# Substitutions in a nanobody against an EFTu-like domain

The surface covered by the binder consists mainly of β-strands, bordered by loops, and mixes hydrophobic with charged side chains. It belongs to a translation elongation factor EFTu-like domain-containing protein from the Patescibacteria group, and the binder is a nanobody (VHH). All structures and binding effects described here are computed, not measured.

Target sequence: MVEKKETTPGEEIGKVIHYFGKAMVAVVRLTGNLAVGDTVKIMRDEEEREEKVESMQVDHQPVESGKAGDEVAIKVSSPTKEGAVVYKIA

Starting nanobody: DVQLVESGGGLVQPGGSLRLSCAYSGSIGSSVPMDWYRQAPGKERELVAGIFFSDKLPADSTNYADSVKGRFTISRDSAKNTVYLQMNSLKPEDTAVYYCNARIYSDDSKDSYWGQGTQVTVSS

Predicted complex (target, then binder):
């Protein structure tokens, strides 16, 4: 197999609108559903990374899920750029 | 501090158009999520349209509630510090108070600002 094959990472469910560097928390504006326990892929430019959603907050309150239009805070493992696209993959 | 002032609401017939403006003052930083929300009597406040723009990005990013896609357009004029909501093909179901919201993020905090709202009434 020598042919490269590009696939979408999954369902796009939001974009990163801010990153709190001290807390390593990305704020995501959702365009789809997301729940604690899901796995997402965060992509911008040539960078990509998988993150398991171990907790979510909306307006500083823990929540178990979020829907389109919500602004959710999730913990991430490394610095995350604004404008990154978030895909749900599991 | 940031202040947001909405204008452009009013009474309009079904099928008509209105353009709402949200003028902002104060320092809002280089990356700005600004949204239009609406609240109809007896209903929860809902997101209508959002715009995210940054001097680090080549283009604005916009999003819309399904109920307004194809009829409403969010835009901005950076020279005037104003975000717009163009509302076309208005329906009675669009009747609500419309609010502008801006969220200003820093490394340690999020500050949320709301205007006082502008009434839109769609009635024959």
């Amino acid at each position: 197999m020598v042919e490269k094959k590009e696939t979408t990472p999954g369902e796009e469910i939001g974009k990163v609108i801010h990153y709190f560097g001290k807390a390593m928390v990305a704020v995501v504006r959702l365009t789809g559903n997301l729940a604690v326990g899901d796995t997402v892929k965060i992509m911008r430019d040539e960078e990509e990374r998988e993150e398991k959603v171990e907790s979510m907050q909306v307006d500083h309150q823990p929540v178990e899920s979020g829907k389109a239009g919500d602004e959710v805070a999730i913990k991430v493992s490394s610095p995350t750029k604004e404008g990154a696209v978030v895909y749900k993959i599991a | 501090d940031v202040q947001l002032v909405e204008s452009g609401g009013g009474l309009v017939q079904p099928g008509g158009s209105l353009r709402l403006s949200c003028a902002y003052s104060g320092s809002i930083g280089s990356s700005v999520p600004m949204d239009w929300y609406r609240q109809a009597p007896g209903k929860e406040r809902e997101l209508v349209a959002g715009i995210f723009f940054s001097d680090k990005l080549p283009a604005d990013s916009t999003n819309y509630a399904d109920s307004v896609k194809g009829r409403f357009t969010i835009s901005r004029d950076s020279a005037k510090n104003t975000v717009y909501l163009q509302m076309n093909s208005l329906k009675p179901e669009d009747t609500a108070v419309y609010y502008c919201n801006a969220r200003i993020y820093s490394d340690d905090s999020k500050d949320s600002y709301w205007g006082q709202g502008t009434q839109v009434t769609v009635s024959s």

Numbering is sequential along each chain. Substitutions are always in the binder, and each step modifies the current lead, the best design up to that point.

## Step 1. F52W

F52 lies in CDR2 of the starting design, which has no reliable pose from which to read contacts. The predicted change in binding for F52W is an increase, and the variant becomes the current lead. W52 rests against target K15, I17 and G83, where its larger ring probably covers more nonpolar surface.

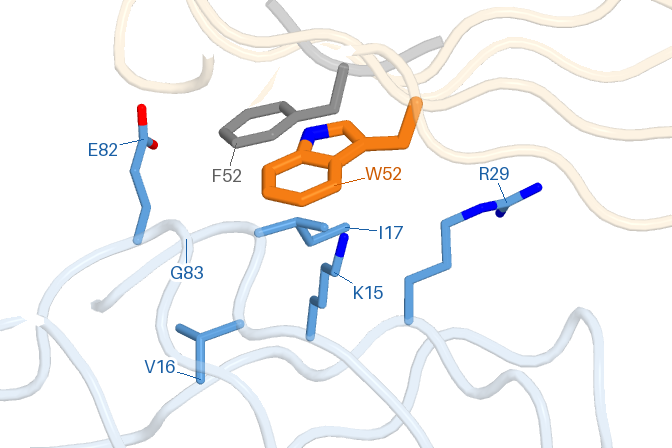
F52W near target K15, I17 and G83, with the old side chain gray, the new one orange and target residues blue. The close-ups each come from a single predicted structure, whose polar contacts are dashed; the text follows the consensus of the predictions, so the two can differ.

## Step 2. P33F

P33 in CDR1 sits against target I17, R29 and E71. Relative to the current lead, P33F greatly weakens the modelled association and is discarded. No dependable pose remains, possibly because this space cannot accommodate an aromatic ring.

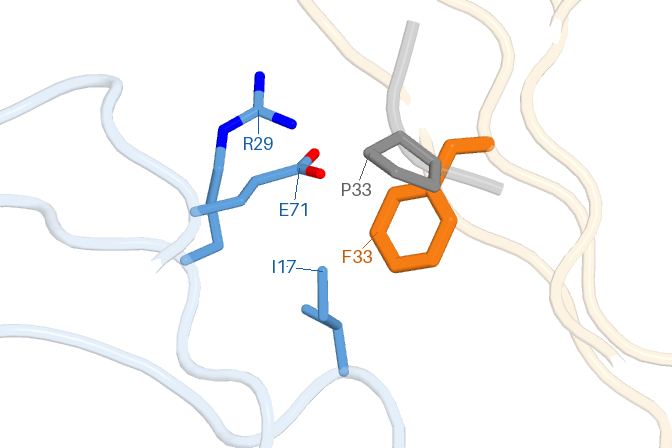
P33F with target I17, R29 and E71.

## Step 3. P33Y, K56H and Y105N

Besides P33, this step replaces K56 in CDR2, which forms a salt bridge with target E82, and Y105 in CDR3, which contacts target I17, H18, F20 and V27 and hydrogen-bonds to E71. The combination is expected to weaken the complex severely and is dropped. The binder cannot be placed with confidence. Crowding at 33, lost charge at 56 and the missing ring at 105 could each contribute.

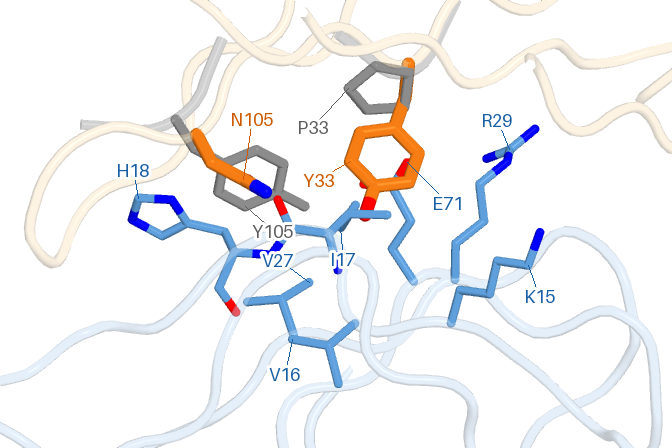
Y105N and P33Y laid onto the earlier design's pose, near target I17, H18, V27, R29 and E71.

## Step 4. M34I and S106R

M34 in CDR1 grazes target R29, while S106 in CDR3 makes a backbone hydrogen bond to target H18. Predicted binding shows essentially no change, so the current lead stays. I34 has no persistent target contact, and R106 keeps the bond, as is plausible for an interaction made through the main chain.

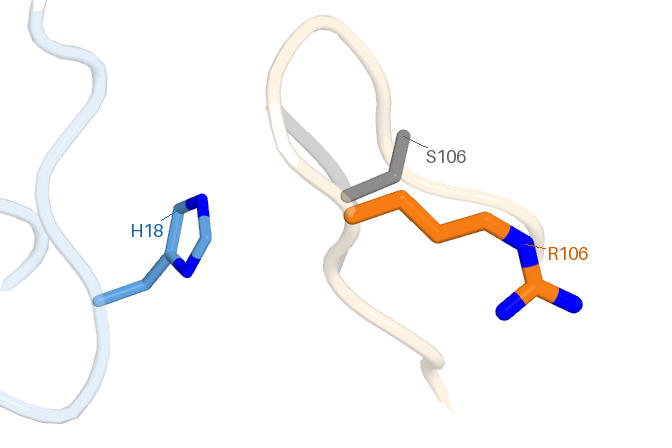
S106R with target H18.

## Step 5. D35Y and Y105M

D35 in CDR1 forms a salt bridge with target R29, though it lies near the like-charged E71. Y105 covers the target patch around I17 and F20. Compared with the current lead, the pair sharply weakens the computed association and is rejected. The pose becomes uncertain. Tyrosine lacks the charge of D35, and methionine lacks the ring and hydroxyl of Y105, but these losses cannot be separated.

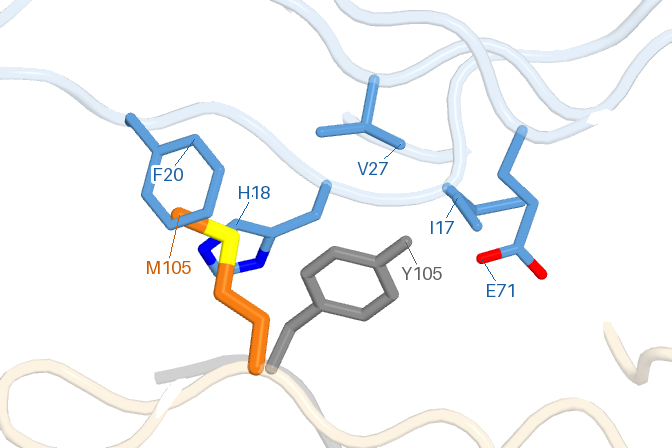
Y105M laid onto the earlier design's pose, with target I17, H18, F20, V27 and E71.

## Step 6. R103I

R103 in CDR3 forms a salt bridge with target E71 but also approaches the positive target R29. R103I is expected to make the complex much weaker and is not kept. No reliable pose is found, suggesting that E71 needs a polar partner here, even though isoleucine removes the repulsion with R29.

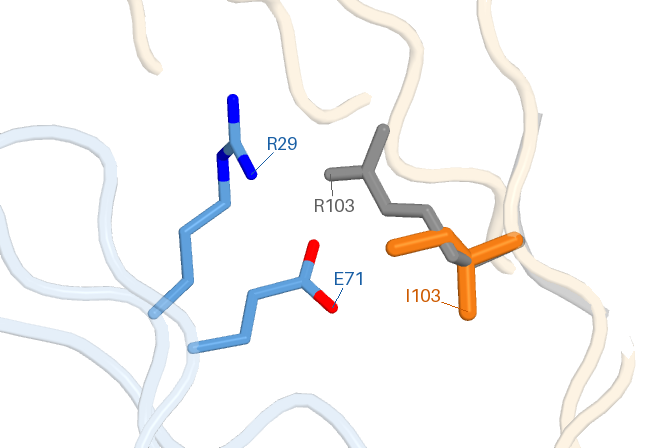
R103I with target R29 and E71.

## Step 7. P33V, L57V and S106R

P33 contacts target I17, R29 and E71, L57 in CDR2 lies against target G83, and the S106 backbone bonds to target H18. The predicted change in binding is a large increase, and all three substitutions enter the current lead.

V33 only brushes the neighbours of the former proline, V57 now meets target E82, and R106 retains the backbone bond. W52 loses its contact with target K15. Since S106R made no evident difference alongside M34I, the valines are the likelier contributors, although this step isolates neither.

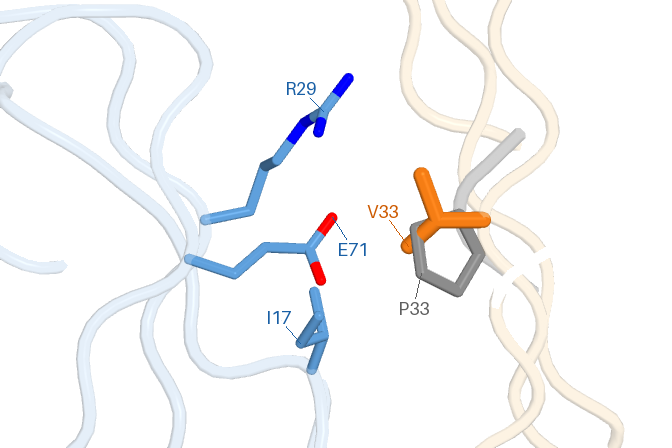
P33V with target I17, R29 and E71.

## Step 8. W52R, R106K and D108S

W52 now lies against target I17, E82 and G83. In CDR3, R106 bonds to target H18 through its backbone, and D108 pairs with target K22. Relative to the current lead, these substitutions greatly weaken the modelled association and are discarded. The pose is no longer well defined. Losing the indole or the salt bridge seems more consequential than the conservative exchange at 106, but individual effects are unresolved.

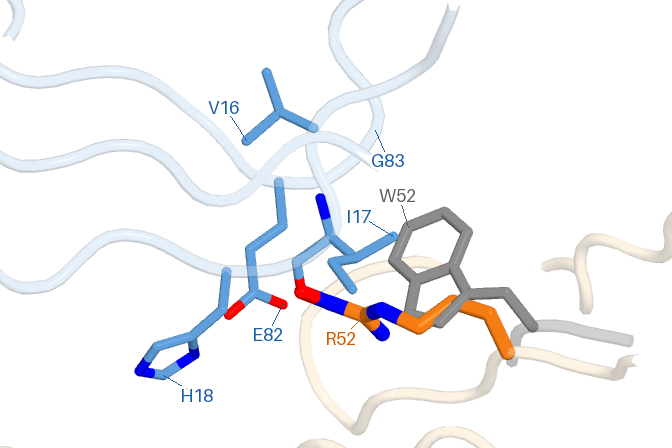
W52R near target I17, E82 and G83.

## Step 9. D55P and R103H

D55 in CDR2 has no persistent target contact, while R103 touches and pairs with target E71, close to R29. Together, the substitutions are expected to strengthen the complex, and both are carried forward.

H103 rests against and hydrogen-bonds to E71, which V33 now also contacts firmly. Histidine may preserve the polar pairing that isoleucine could not, while easing repulsion from R29. P55 makes no steady contact but could stiffen its loop, so the credit cannot be assigned.

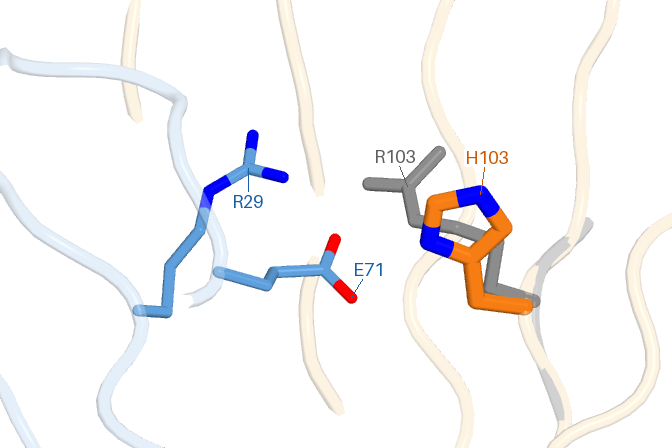
R103H with target R29 and E71.

## Step 10. S54Y

S54 in CDR2 hydrogen-bonds to target E82. Predicted binding shows a large decrease with S54Y, which is rejected. Y54 still bonds to E82 and lies against it, but binder W52 and V57 lose their contacts with that residue and K56 loses its salt bridge. The ring apparently displaces its neighbours.

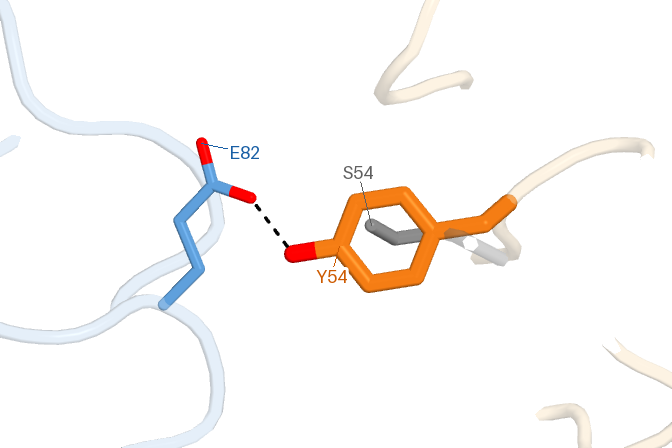
S54Y with target E82.

## Step 11. S54G

This substitution removes the side chain with which S54 bonds to target E82. Against the current lead, S54G markedly weakens the computed association and is dropped. G54 makes no lasting contact, and binder S31, V33 and V57 also lose interactions, despite new ones from binder D107 to target H18 and binder K110 to target E71. With step 10, this suggests that the position needs a side chain both small and polar.

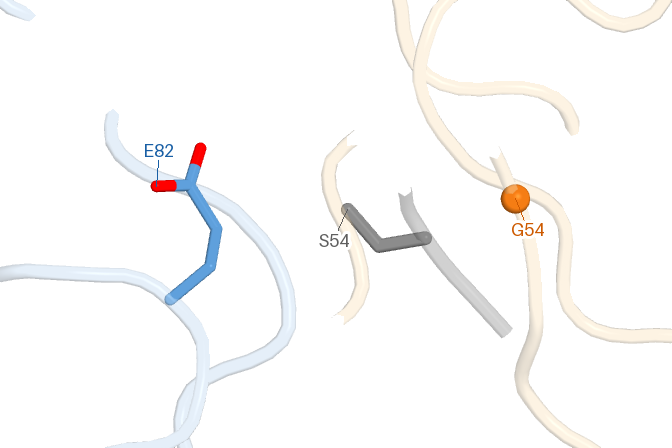
S54G with target E82.

## Step 12. S31N

S31 in CDR1 hydrogen-bonds to the backbone of target I17. S31N is expected to weaken the complex and is not retained. N31 keeps that bond and adds one to target E82, while binder K110 gains a salt bridge with target E71. However, V33 loses its hold on E71 and V57 on E82, so the larger amide may disturb the surrounding fit.

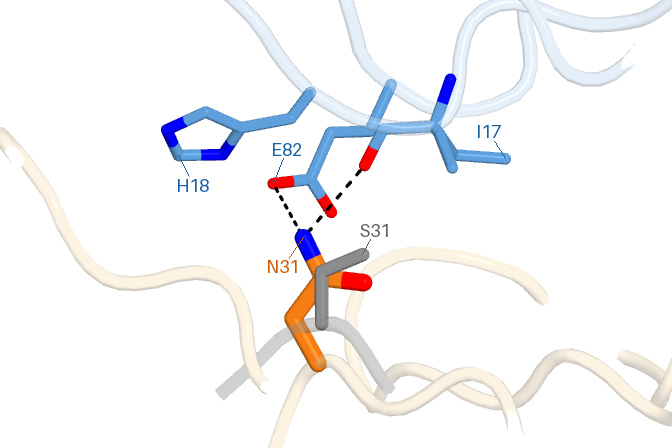
S31N with target I17, H18 and E82.

## Step 13. S109D

S109 in CDR3 makes only glancing contact with target F20. The predicted change in binding for S109D is negligible, and the current lead stands. D109 is equally marginal, which probably explains why the added charge is tolerated.

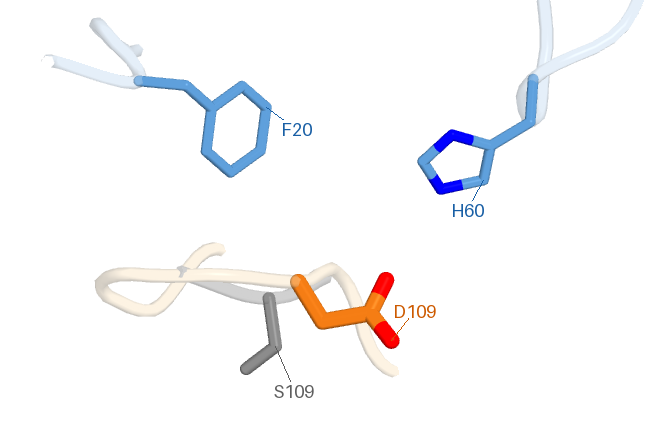
S109D with target F20 and H60.

## Step 14. H103Y

H103 lies against target E71 and hydrogen-bonds to it. Relative to the current lead, H103Y greatly weakens the modelled association and is discarded. The variant has no trustworthy pose. Tyrosine can also donate a hydrogen bond, but its longer, rigid side chain may place the donor beyond E71.

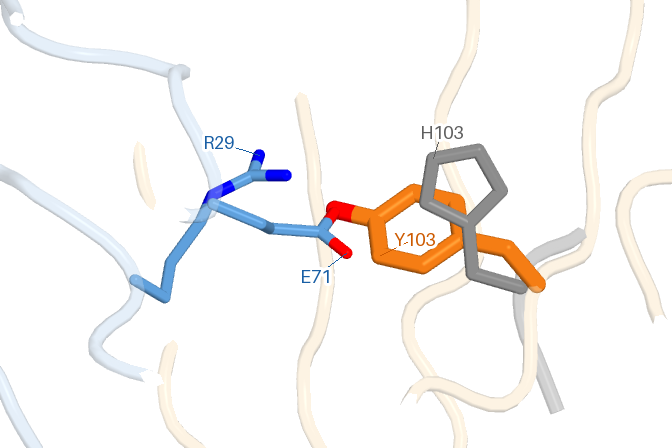
H103Y laid onto the earlier design's pose, with target R29 and E71.

## Step 15. G50Y and R106I

G50 in CDR2 skims target R29, and the R106 backbone bonds to target H18. The pair is expected to weaken the complex and is rejected. Y50 settles against R29, whereas I106 loses the bond and only grazes H18. Binder D107 takes up a backbone bond to H18 and binder K110 pairs with target E71, but the V33 and V57 contacts with target E71 and E82 disappear. Either substitution could cause this rearrangement.

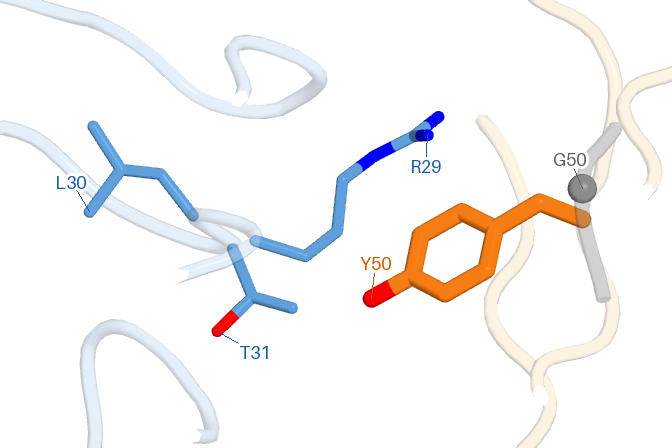
G50Y with target R29, L30 and T31.

## Step 16. V57L

V57 sits against target E82, and V57L restores the starting residue. The predicted change in binding is a decrease, so valine stays. L57 returns to target G83, and W52 gains contacts with target K15 and V16. This single reversion supports a contribution from L57V in step 7, perhaps because the shorter side chain seats CDR2 better around E82.

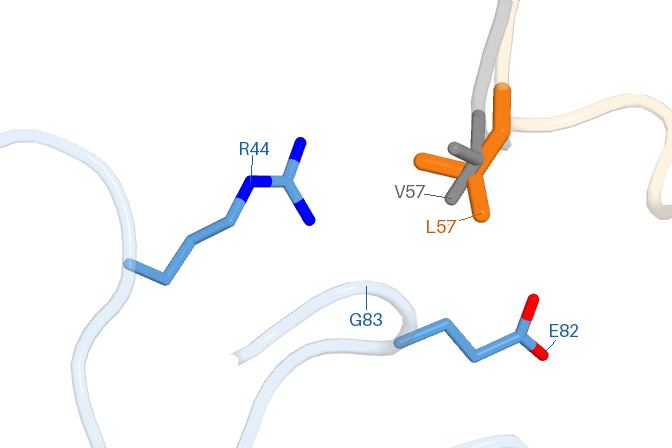
V57L with target R44, E82 and G83.

## Step 17. K56N and S109F

K56 forms a salt bridge with target E82, and S109 lies at the edge of target F20. Relative to the current lead, the pair leaves the computed association about the same and is not adopted. N56 hydrogen-bonds to E82, suggesting that a neutral polar partner can suffice. F109 remains peripheral despite its size.

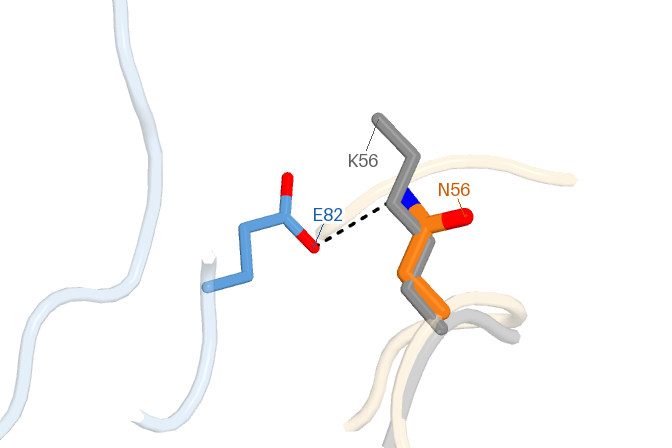
K56N with target E82.

## Final design and target preferences

The best design overall comes from step 9 and carries P33V, F52W, D55P, L57V, R103H and S106R. It has a confidently modelled interface and is predicted to bind far better than the starting nanobody.

Final sequence: DVQLVESGGGLVQPGGSLRLSCAYSGSIGSSVVMDWYRQAPGKERELVAGIWFSPKVPADSTNYADSVKGRFTISRDSAKNTVYLQMNSLKPEDTAVYYCNAHIYRDDSKDSYWGQGTQVTVSS

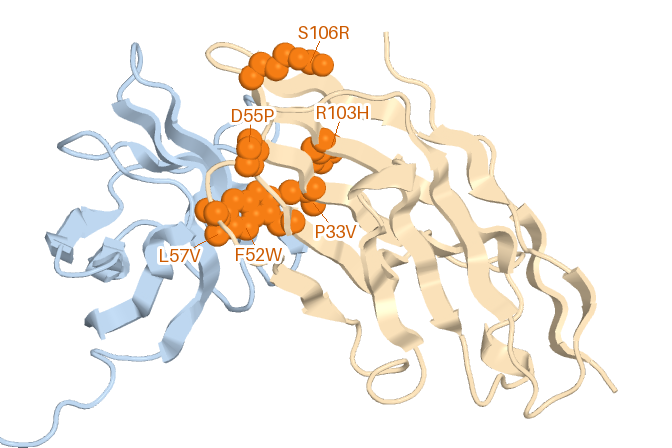
The final complex, with the target pale blue, the binder pale orange and side chains that differ from the start as orange spheres.

The predictions favor aromatic cover around target I17, supplied by binder W52 and Y105, although Y105 is only ever replaced in combination. At the target R29 and E71 pair, they favor a compact residue at binder 33 and a well-placed hydrogen-bond donor such as histidine at 103, with D35 balancing R29. Around target E82, they favor serine at binder 54, valine at 57 and a polar partner at 56.

Binder S31 and the backbone at 106 secure target I17 and H18. At the margins, binder D108 and K110 pair with target K22 and D59, while framework L47, S61 and N63 meet target G69, K15 and R29, respectively. Binder position 109 appears permissive.

The predictions argue against aromatic rings at binder 33, 54 and 103, isoleucine at 103, glycine at 54 and asparagine at 31. Above all, they favor preserving the close fit around target E71 and E82, since several variants that add contacts while disturbing that fit fare worse.